Mutations in a nanobody against a Bacillus DUF1934 protein

The target is a DUF1934 domain-containing protein from Bacillus.

Target sequence: MMKNGVPVQIHVHNVIQQGDDQNVIEFWTTGYYSTKDGATYIQYEEEHDFGHVKSLLKWTENELYIMRSGAVKMRQRFIEQQQTISNYETQYGTFRLATLTKSLGISTNQTDNRGTLKVHYDLNIGEEKHVHTLTIEYKEEQS

Starting nanobody, numbered sequentially rather than by an antibody scheme: QVQLVESGGGLVQPGRSLRLSCAASGYIGNSNFVAWYRQAPGKQRELVASIITYNLRLYADSVKGRFTISRDNGKNTVYLQMNSLKPEDTAVYYCNVGGKGYWGQGTQVTVSS

Predicted complex (target, then binder):
């Protein structure tokens, strides 16, 4: 856990297409930003209906991991134009995630400790196929 | 505290359809769990359909292929589309948001010839 990083404000926006239905998940939170050995990290916490979740994002110029622990457990890897496989453990069971990353956009400004991650991907989970457009923005928290 | 009001129940013949609605008094888009339960006379309340992790739909085996859960966050409403109804579907149906202990009065579904 990297609790010694720079405090950041985080905006998560995820548009999810599920057949003819569209869902939008959007929230603002705070967390920590850091860099180590060529990778950038953002961590934050969420309160879900059935418990607390810690989220850790790790990326380099061409690869993103989203890792969650607590009420759920997940490690999802995004590599542009590649399918990756992971498990999503929940109180309702463990589900296989098949993630096809169509595009991965990373725009950062280390002078201002801010950035934007954009991930467009297909997800097969359970018997469903979802299309995700995920945008995560962070900026240094002004104290 | 969110208030929940179920509607859309009724008396129908086997093989017919009903669409249940659950109106919530507050915003439900932050909830990663919504569900429909049912309780037949003399039986325990059972989970019928749920949306978990915001968007993954799960169903009891007895209703798979016949029932569909959905949500409209803009209207703070959860729906249950029930097709090909059977006498064993007769029950009071309740919705739930967030897994909280708040329940409405429910809506009665009776499937009888």
């Amino acid at each position: 856990m990297m609790k010694n990083g720079v405090p950041v404000q985080i905006h998560v926006h995820n548009v999810i297409q599920q057949g003819d239905d569209q869902n939008v998940i959007e929230f603002w939170t705070t967390g920590y930003y850091s860099t180590k050995d060529g990778a950038t990290y953002i961590q934050y916490e969420e309160e879900h209906d059935f418990g607390h979740v810690k989220s850790l994002l790790k990326w380099t110029e061409n690869e993103l991991y989203i890792m969650r622990s607590g009420a759920v457990k997940m490690r999802q890897r995004f590599i542009e134009q590649q399918q990756t496989i992971s498990n999503y453990e929940t109180q309702y069971g463990t589900f296989r995630l098949a993630t096809l990353t169509k595009s991965l956009g990373i725009s950062t400004n280390q002078t201002d400790n801010r950035g934007t991650l954009k991930v467009h991907y297909d997800l097969n989970i359970g018997e469903e196929k979802h299309v995700h457009t995920l945008t995560i923005e962070y900026k240094e928290e002004q104290s | 505290q969110v208030q929940l009001v179920e509607s859309g129940g009724g008396l129908v013949q086997p093989g017919r359809s009903l669409r249940l609605s659950c109106a919530a008094s507050g915003y439900i888009g932050n909830s990663n769990f919504v569900a429909w339960y049912r309780q037949a006379p003399g039986k325990q309340r059972e989970l019928v359909a749920s949306i978990i992790t915001y968007n993954l739909r799960l169903y009891a085996d007895s209703v798979k292929g016949r029932f569909t859960i959905s949500r409209d966050n803009g209207k703070n409403t959860v729906y249950l589309q029930m097709n090909s109804l059977k006498p064993e579907d007769t029950a009071v149906y309740y919705c739930n948001v967030g897994g909280k202990g708040y329940w409405g009065q429910g809506t009665q579904v009776t499937v009888s010839s």

All structures here are models of the target with its binder, and all binding outcomes are predictions from them, not measurements.

The first step combines T53H and N55E in CDR2, and predicted affinity decreases. In the starting binder, Thr53 rests against target Tyr88, while Asn55 touches target Gln18 and shares a backbone hydrogen bond with it. The variant cannot be placed reliably, so the cause is unclear. The starting design remains the baseline.

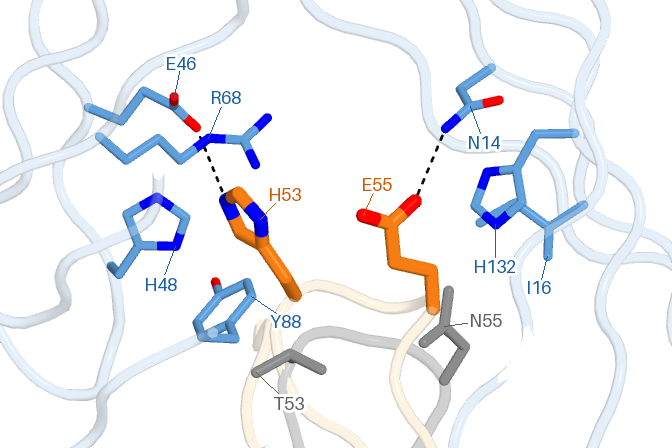
T53H and N55E near target Ile16, Tyr88 and His132, with old side chains in gray, new ones in orange and target residues in blue. The close-ups each come from a single predicted structure, whose polar contacts are dashed; the text goes by what most predictions agree on, which may be fewer bonds.

With I52R and K100R, predicted affinity also decreases. Binder Ile52 lies against target Tyr92 and Phe95, whereas binder Lys100 only grazes target Asp49. A charged side chain may suit those rings poorly, but there is no dependable model of the variant to confirm this. Neither mutation is kept.

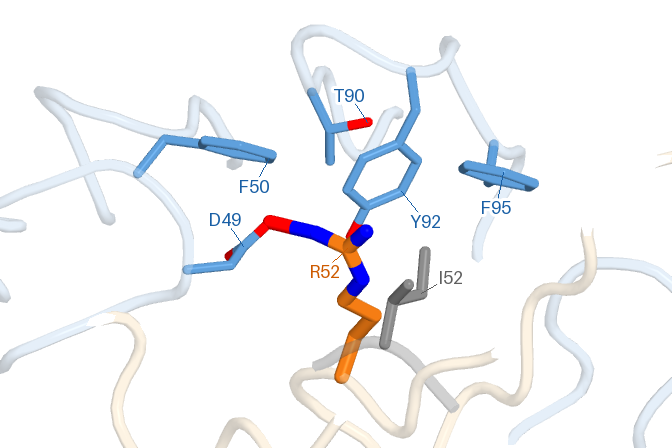
I52R beside target Thr90, Tyr92 and Phe95.

Pairing R57Y with L58Y produces a large decrease in predicted affinity, and the pair is dropped. Binder Arg57 forms salt bridges with target Asp21 and Glu128, and binder Leu58 meets target Tyr92 and Phe95. The new arrangement is uncertain. Tyrosine cannot supply the salt bridges, and a ring at 58 could crowd its neighbors, so either mutation may be responsible.

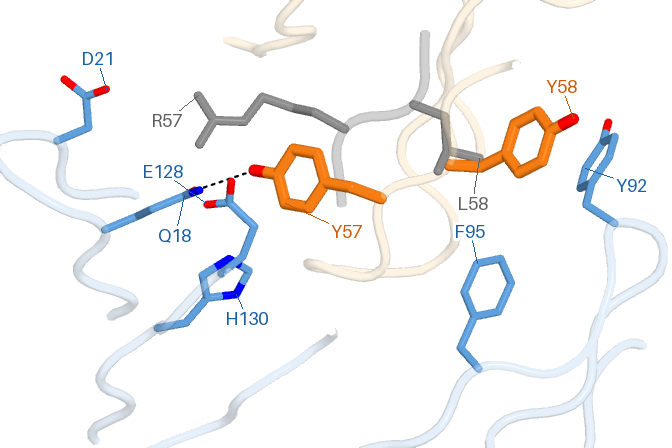
R57Y and L58Y with target Asp21, Tyr92, Phe95 and Glu128.

N32K and Y54F leave predicted affinity about the same, and the baseline stands. Binder Lys32 still touches target His48 but lacks the hydrogen bond that asparagine makes to it. The ring at binder position 54 moves from target Ile25 to a mostly hydrophobic patch including Met74, Tyr88, Leu123 and Ile125. Gains and losses may roughly cancel.

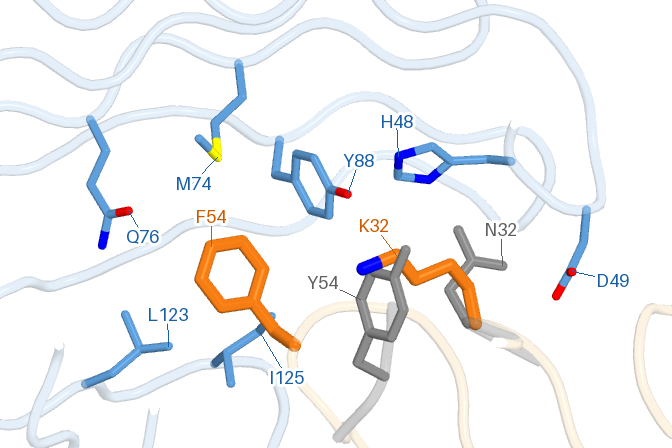
N32K and Y54F near target His48, Met74, Tyr88 and Leu123, with the old binder overlaid on the new pose.

The next step introduces N55Y and L58I, and predicted affinity increases substantially. Binder Tyr55 retains the backbone hydrogen bond with target Gln18 and now reaches target Ile16, Leu123 and His132. Binder Ile58 meets the same target rings as leucine, Tyr92 and Phe95. Covering more of the target's strands with an aromatic ring is the likelier source of the gain, although the mutations are not tested separately. Both enter the baseline.

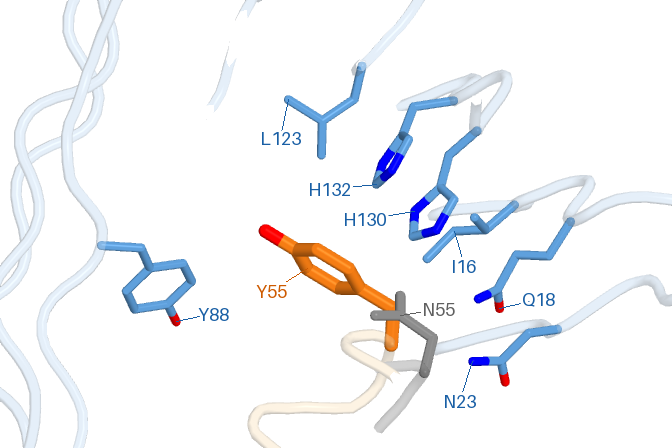
N55Y among target Ile16, Gln18, Leu123 and His132.

R57H with G99M decreases predicted affinity relative to this new baseline, and neither is retained. Binder His57 hydrogen-bonds to target Glu128 but gives up arginine's salt bridge with target Asp21. Binder Met99 adds contact with target Asp49 and Phe50, while binder Phe33, Ile52 and Leu56 each lose an aromatic partner. These losses plausibly outweigh the additions.

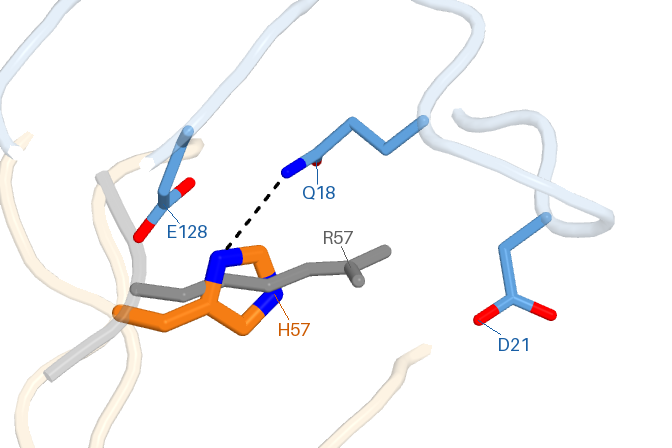
R57H with target Gln18, Asp21 and Glu128.

After S31R and L56F, predicted affinity is essentially unchanged. Binder Arg31 turns a marginal contact with target Asp49 into a salt bridge. Binder Phe56 keeps leucine's target partners, Tyr88, Phe95 and Ile125, and adds Leu97. The contacts do not explain why these additions bring no benefit, and the baseline stays as it is.

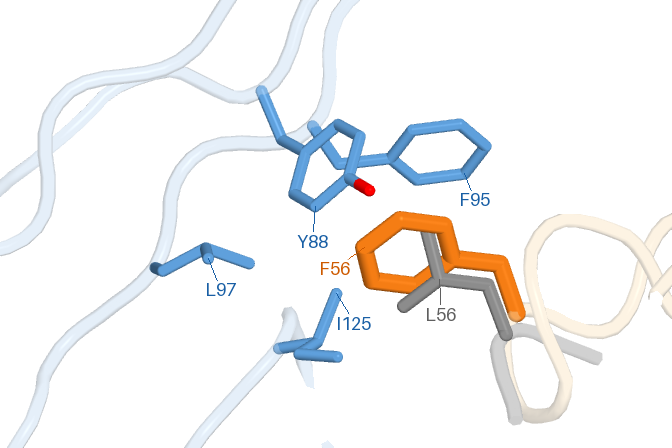
L56F among target Tyr88, Phe95, Leu97 and Ile125.

When S31V accompanies Y55G, predicted affinity decreases sharply. Binder Val31, like serine, only brushes target Asp49. Glycine at 55 removes the ring that lies against target Ile16, Leu123 and His132, and the binder shifts, with its Ile52 leaving target Thr90 and Tyr92. This suggests that the ring anchors CDR2. The variant is discarded.

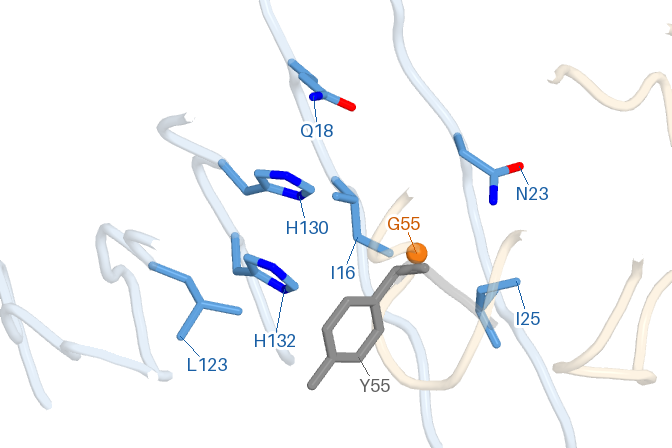
Y55G near target Ile16, Leu123, His130 and His132.

Y59F and G99L make little difference to predicted affinity and are not carried forward. Binder position 59 loses a faint contact with target Glu128, and binder Leu99 settles against target Asp49. In CDR1, Gly29 gains a backbone hydrogen bond with target Glu26, while Asn32 and Phe33 lose theirs with target Asp49. The exchange appears roughly even.

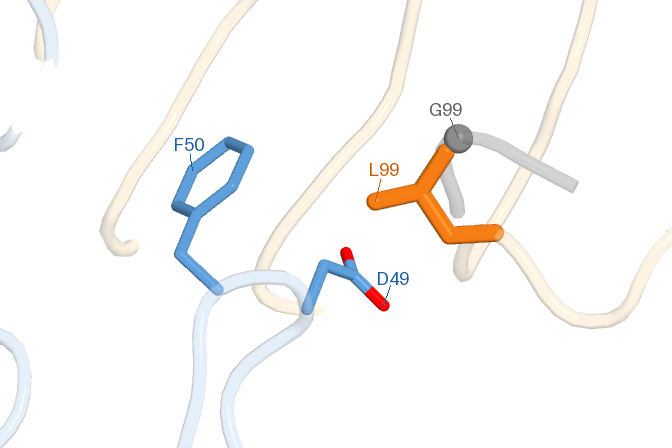
G99L beside target Asp49 and Phe50.

The step with N32Y and Y55A brings a steep decrease in predicted affinity, leaving the baseline in place. Binder Asn32 hydrogen-bonds to target His48 and Asp49, and binder Tyr55 covers target Ile16, Leu123 and His132. No trustworthy pose emerges for the variant. Alanine is probably too small to replace the ring, though the mutation at 32 may also contribute.

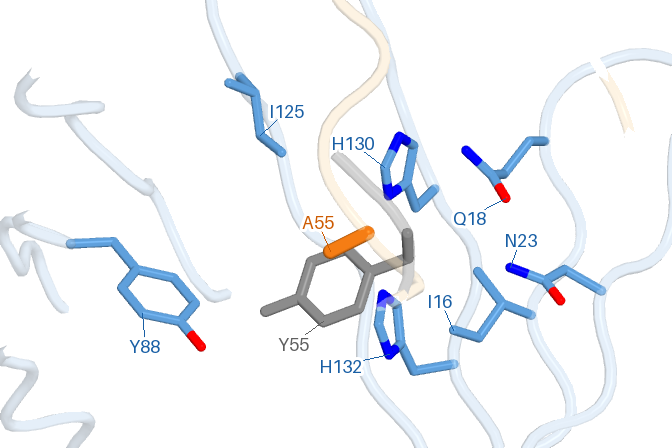
Y55A near target Ile16, Gln18 and His132, with the variant overlaid on the earlier design's pose.

Y27L and F33G together decrease predicted affinity and are set aside. Binder Phe33 contacts target Asp49, Phe50 and Tyr92, whereas glycine offers only a backbone hydrogen bond with Tyr92. The binder repositions: its residue 27 moves from the edge of target Glu26 to a backbone hydrogen bond with target Asp49, and its Asn32 loses target His48. The Phe33 ring may help hold CDR1 in place.

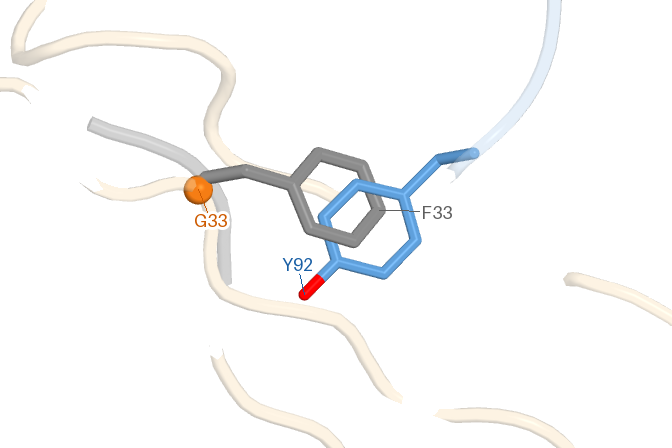
F33G and target Tyr92, with the old binder overlaid on the new pose.

With Y55F and G98F, predicted affinity increases. Binder Phe55 keeps target Leu123 and His132 while trading Ile16 and Gln18 for Ile125 and His130, so the tyrosine hydroxyl seems dispensable. In CDR3, Phe98 lies along target Glu47, His48 and Asp49, where glycine makes almost no contact. The pose shifts, and CDR1 exchanges hydrogen bonds with target His48 and Asp49 for bonds to the backbone of target Glu26 and Glu47. Either mutation could drive the gain, and both join the baseline.

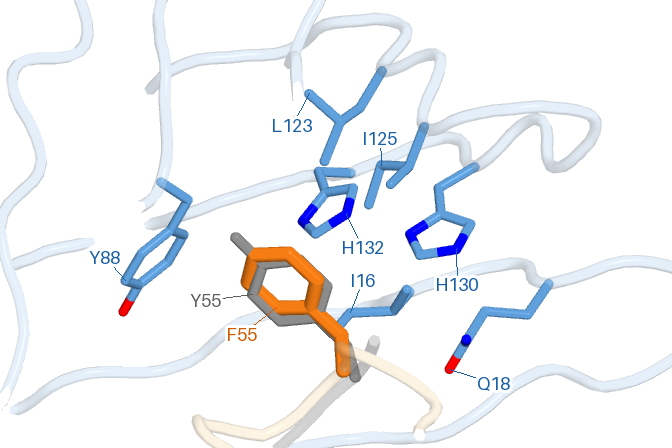
Y55F among target Leu123, Ile125, His130 and His132.

Introducing F55S and L56W greatly decreases predicted affinity, and neither is adopted. In the baseline, binder Phe55 and Leu56 share target Ile125, with Leu56 also against target Tyr88 and Phe95. The variant's placement is unresolved. Serine presumably forfeits the ring's packing, in line with glycine and alanine at 55, and tryptophan may be too bulky at 56.

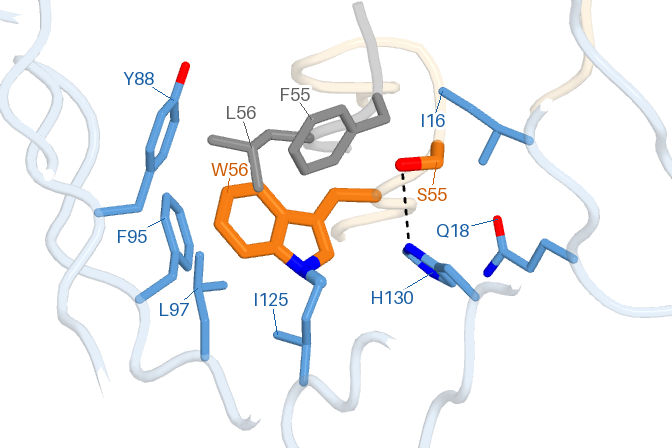
F55S and L56W with target Tyr88, Phe95, Ile125 and His130.

N30R combined with L56T likewise gives a large decrease in predicted affinity, so the baseline holds. Binder Asn30 touches target Phe27, and binder Leu56 occupies the hydrophobic patch of target Tyr88, Phe95 and Ile125. The smaller, more polar threonine may fill that patch poorly. Without a reliable pose, a penalty from Arg30 remains just as possible.

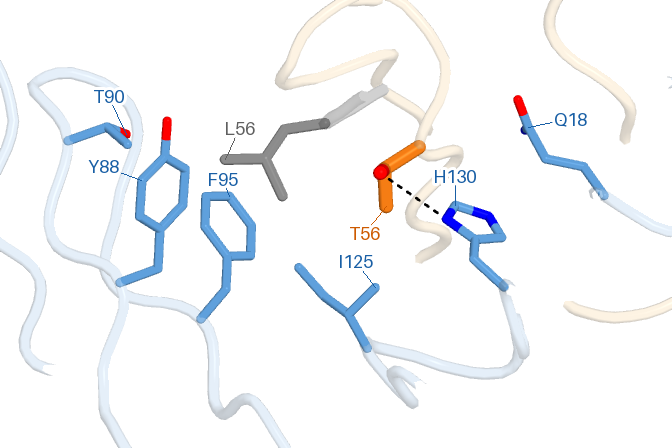
L56T near target Tyr88, Phe95 and Ile125.

For Y27A with Y54R, predicted affinity decreases strongly, and the pair is rejected. Binder Ala27 loses tyrosine's hydrogen bond to the backbone of target Glu26. Binder Arg54 keeps target Ile25 and forms a salt bridge with target Glu46, but loses target Phe27. As the binder shifts, its Gly29 and Asn32 also lose their bonds to the backbone of target Glu26 and Glu47. The new charge pair apparently cannot compensate.

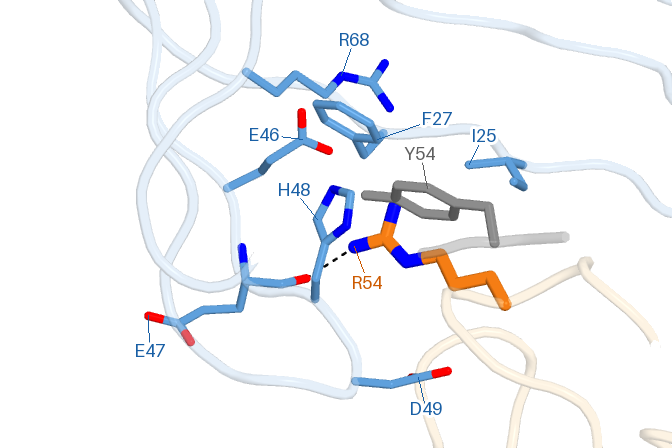
Y54R beside target Ile25, Phe27 and Glu46.

The best design overall carries N55F, L58I and G98F relative to the start. Its predicted affinity is far higher, and its interface is modeled with confidence.

Final sequence: QVQLVESGGGLVQPGRSLRLSCAASGYIGNSNFVAWYRQAPGKQRELVASIITYFLRIYADSVKGRFTISRDNGKNTVYLQMNSLKPEDTAVYYCNVFGKGYWGQGTQVTVSS

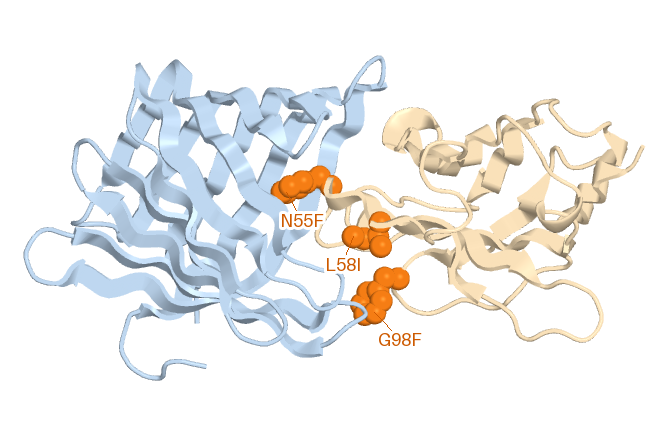
The whole final complex, with the target in pale blue, the binder in pale orange and the side chains that differ from the start as orange spheres.

For this target, the predictions favor a hydrophobic, aromatic CDR2, although every preference is inferred from paired mutations. The clearest is for phenylalanine or tyrosine at binder position 55, against target Leu123 and His132. Around it, the favored binder has isoleucine at 52 and 58 against target Tyr92, leucine or phenylalanine at 56 against target Tyr88, Phe95 and Ile125, and an aromatic ring at 54. Outside CDR2, it places Phe33 and Phe98 by target Asp49, and its Tyr27, Gly29 and Asn32 hydrogen-bond to the target backbone.

The predictions disfavor variants with small or acidic residues at binder position 55, arginine at 52 or 54, threonine or tryptophan at 56, or glycine at 33. Both variants replacing binder Arg57 also fare worse, although that residue is not among the final contacts. Added salt bridges to target Asp49 or Glu46 come with no net gain, so the models favor preserving close nonpolar packing over adding charge.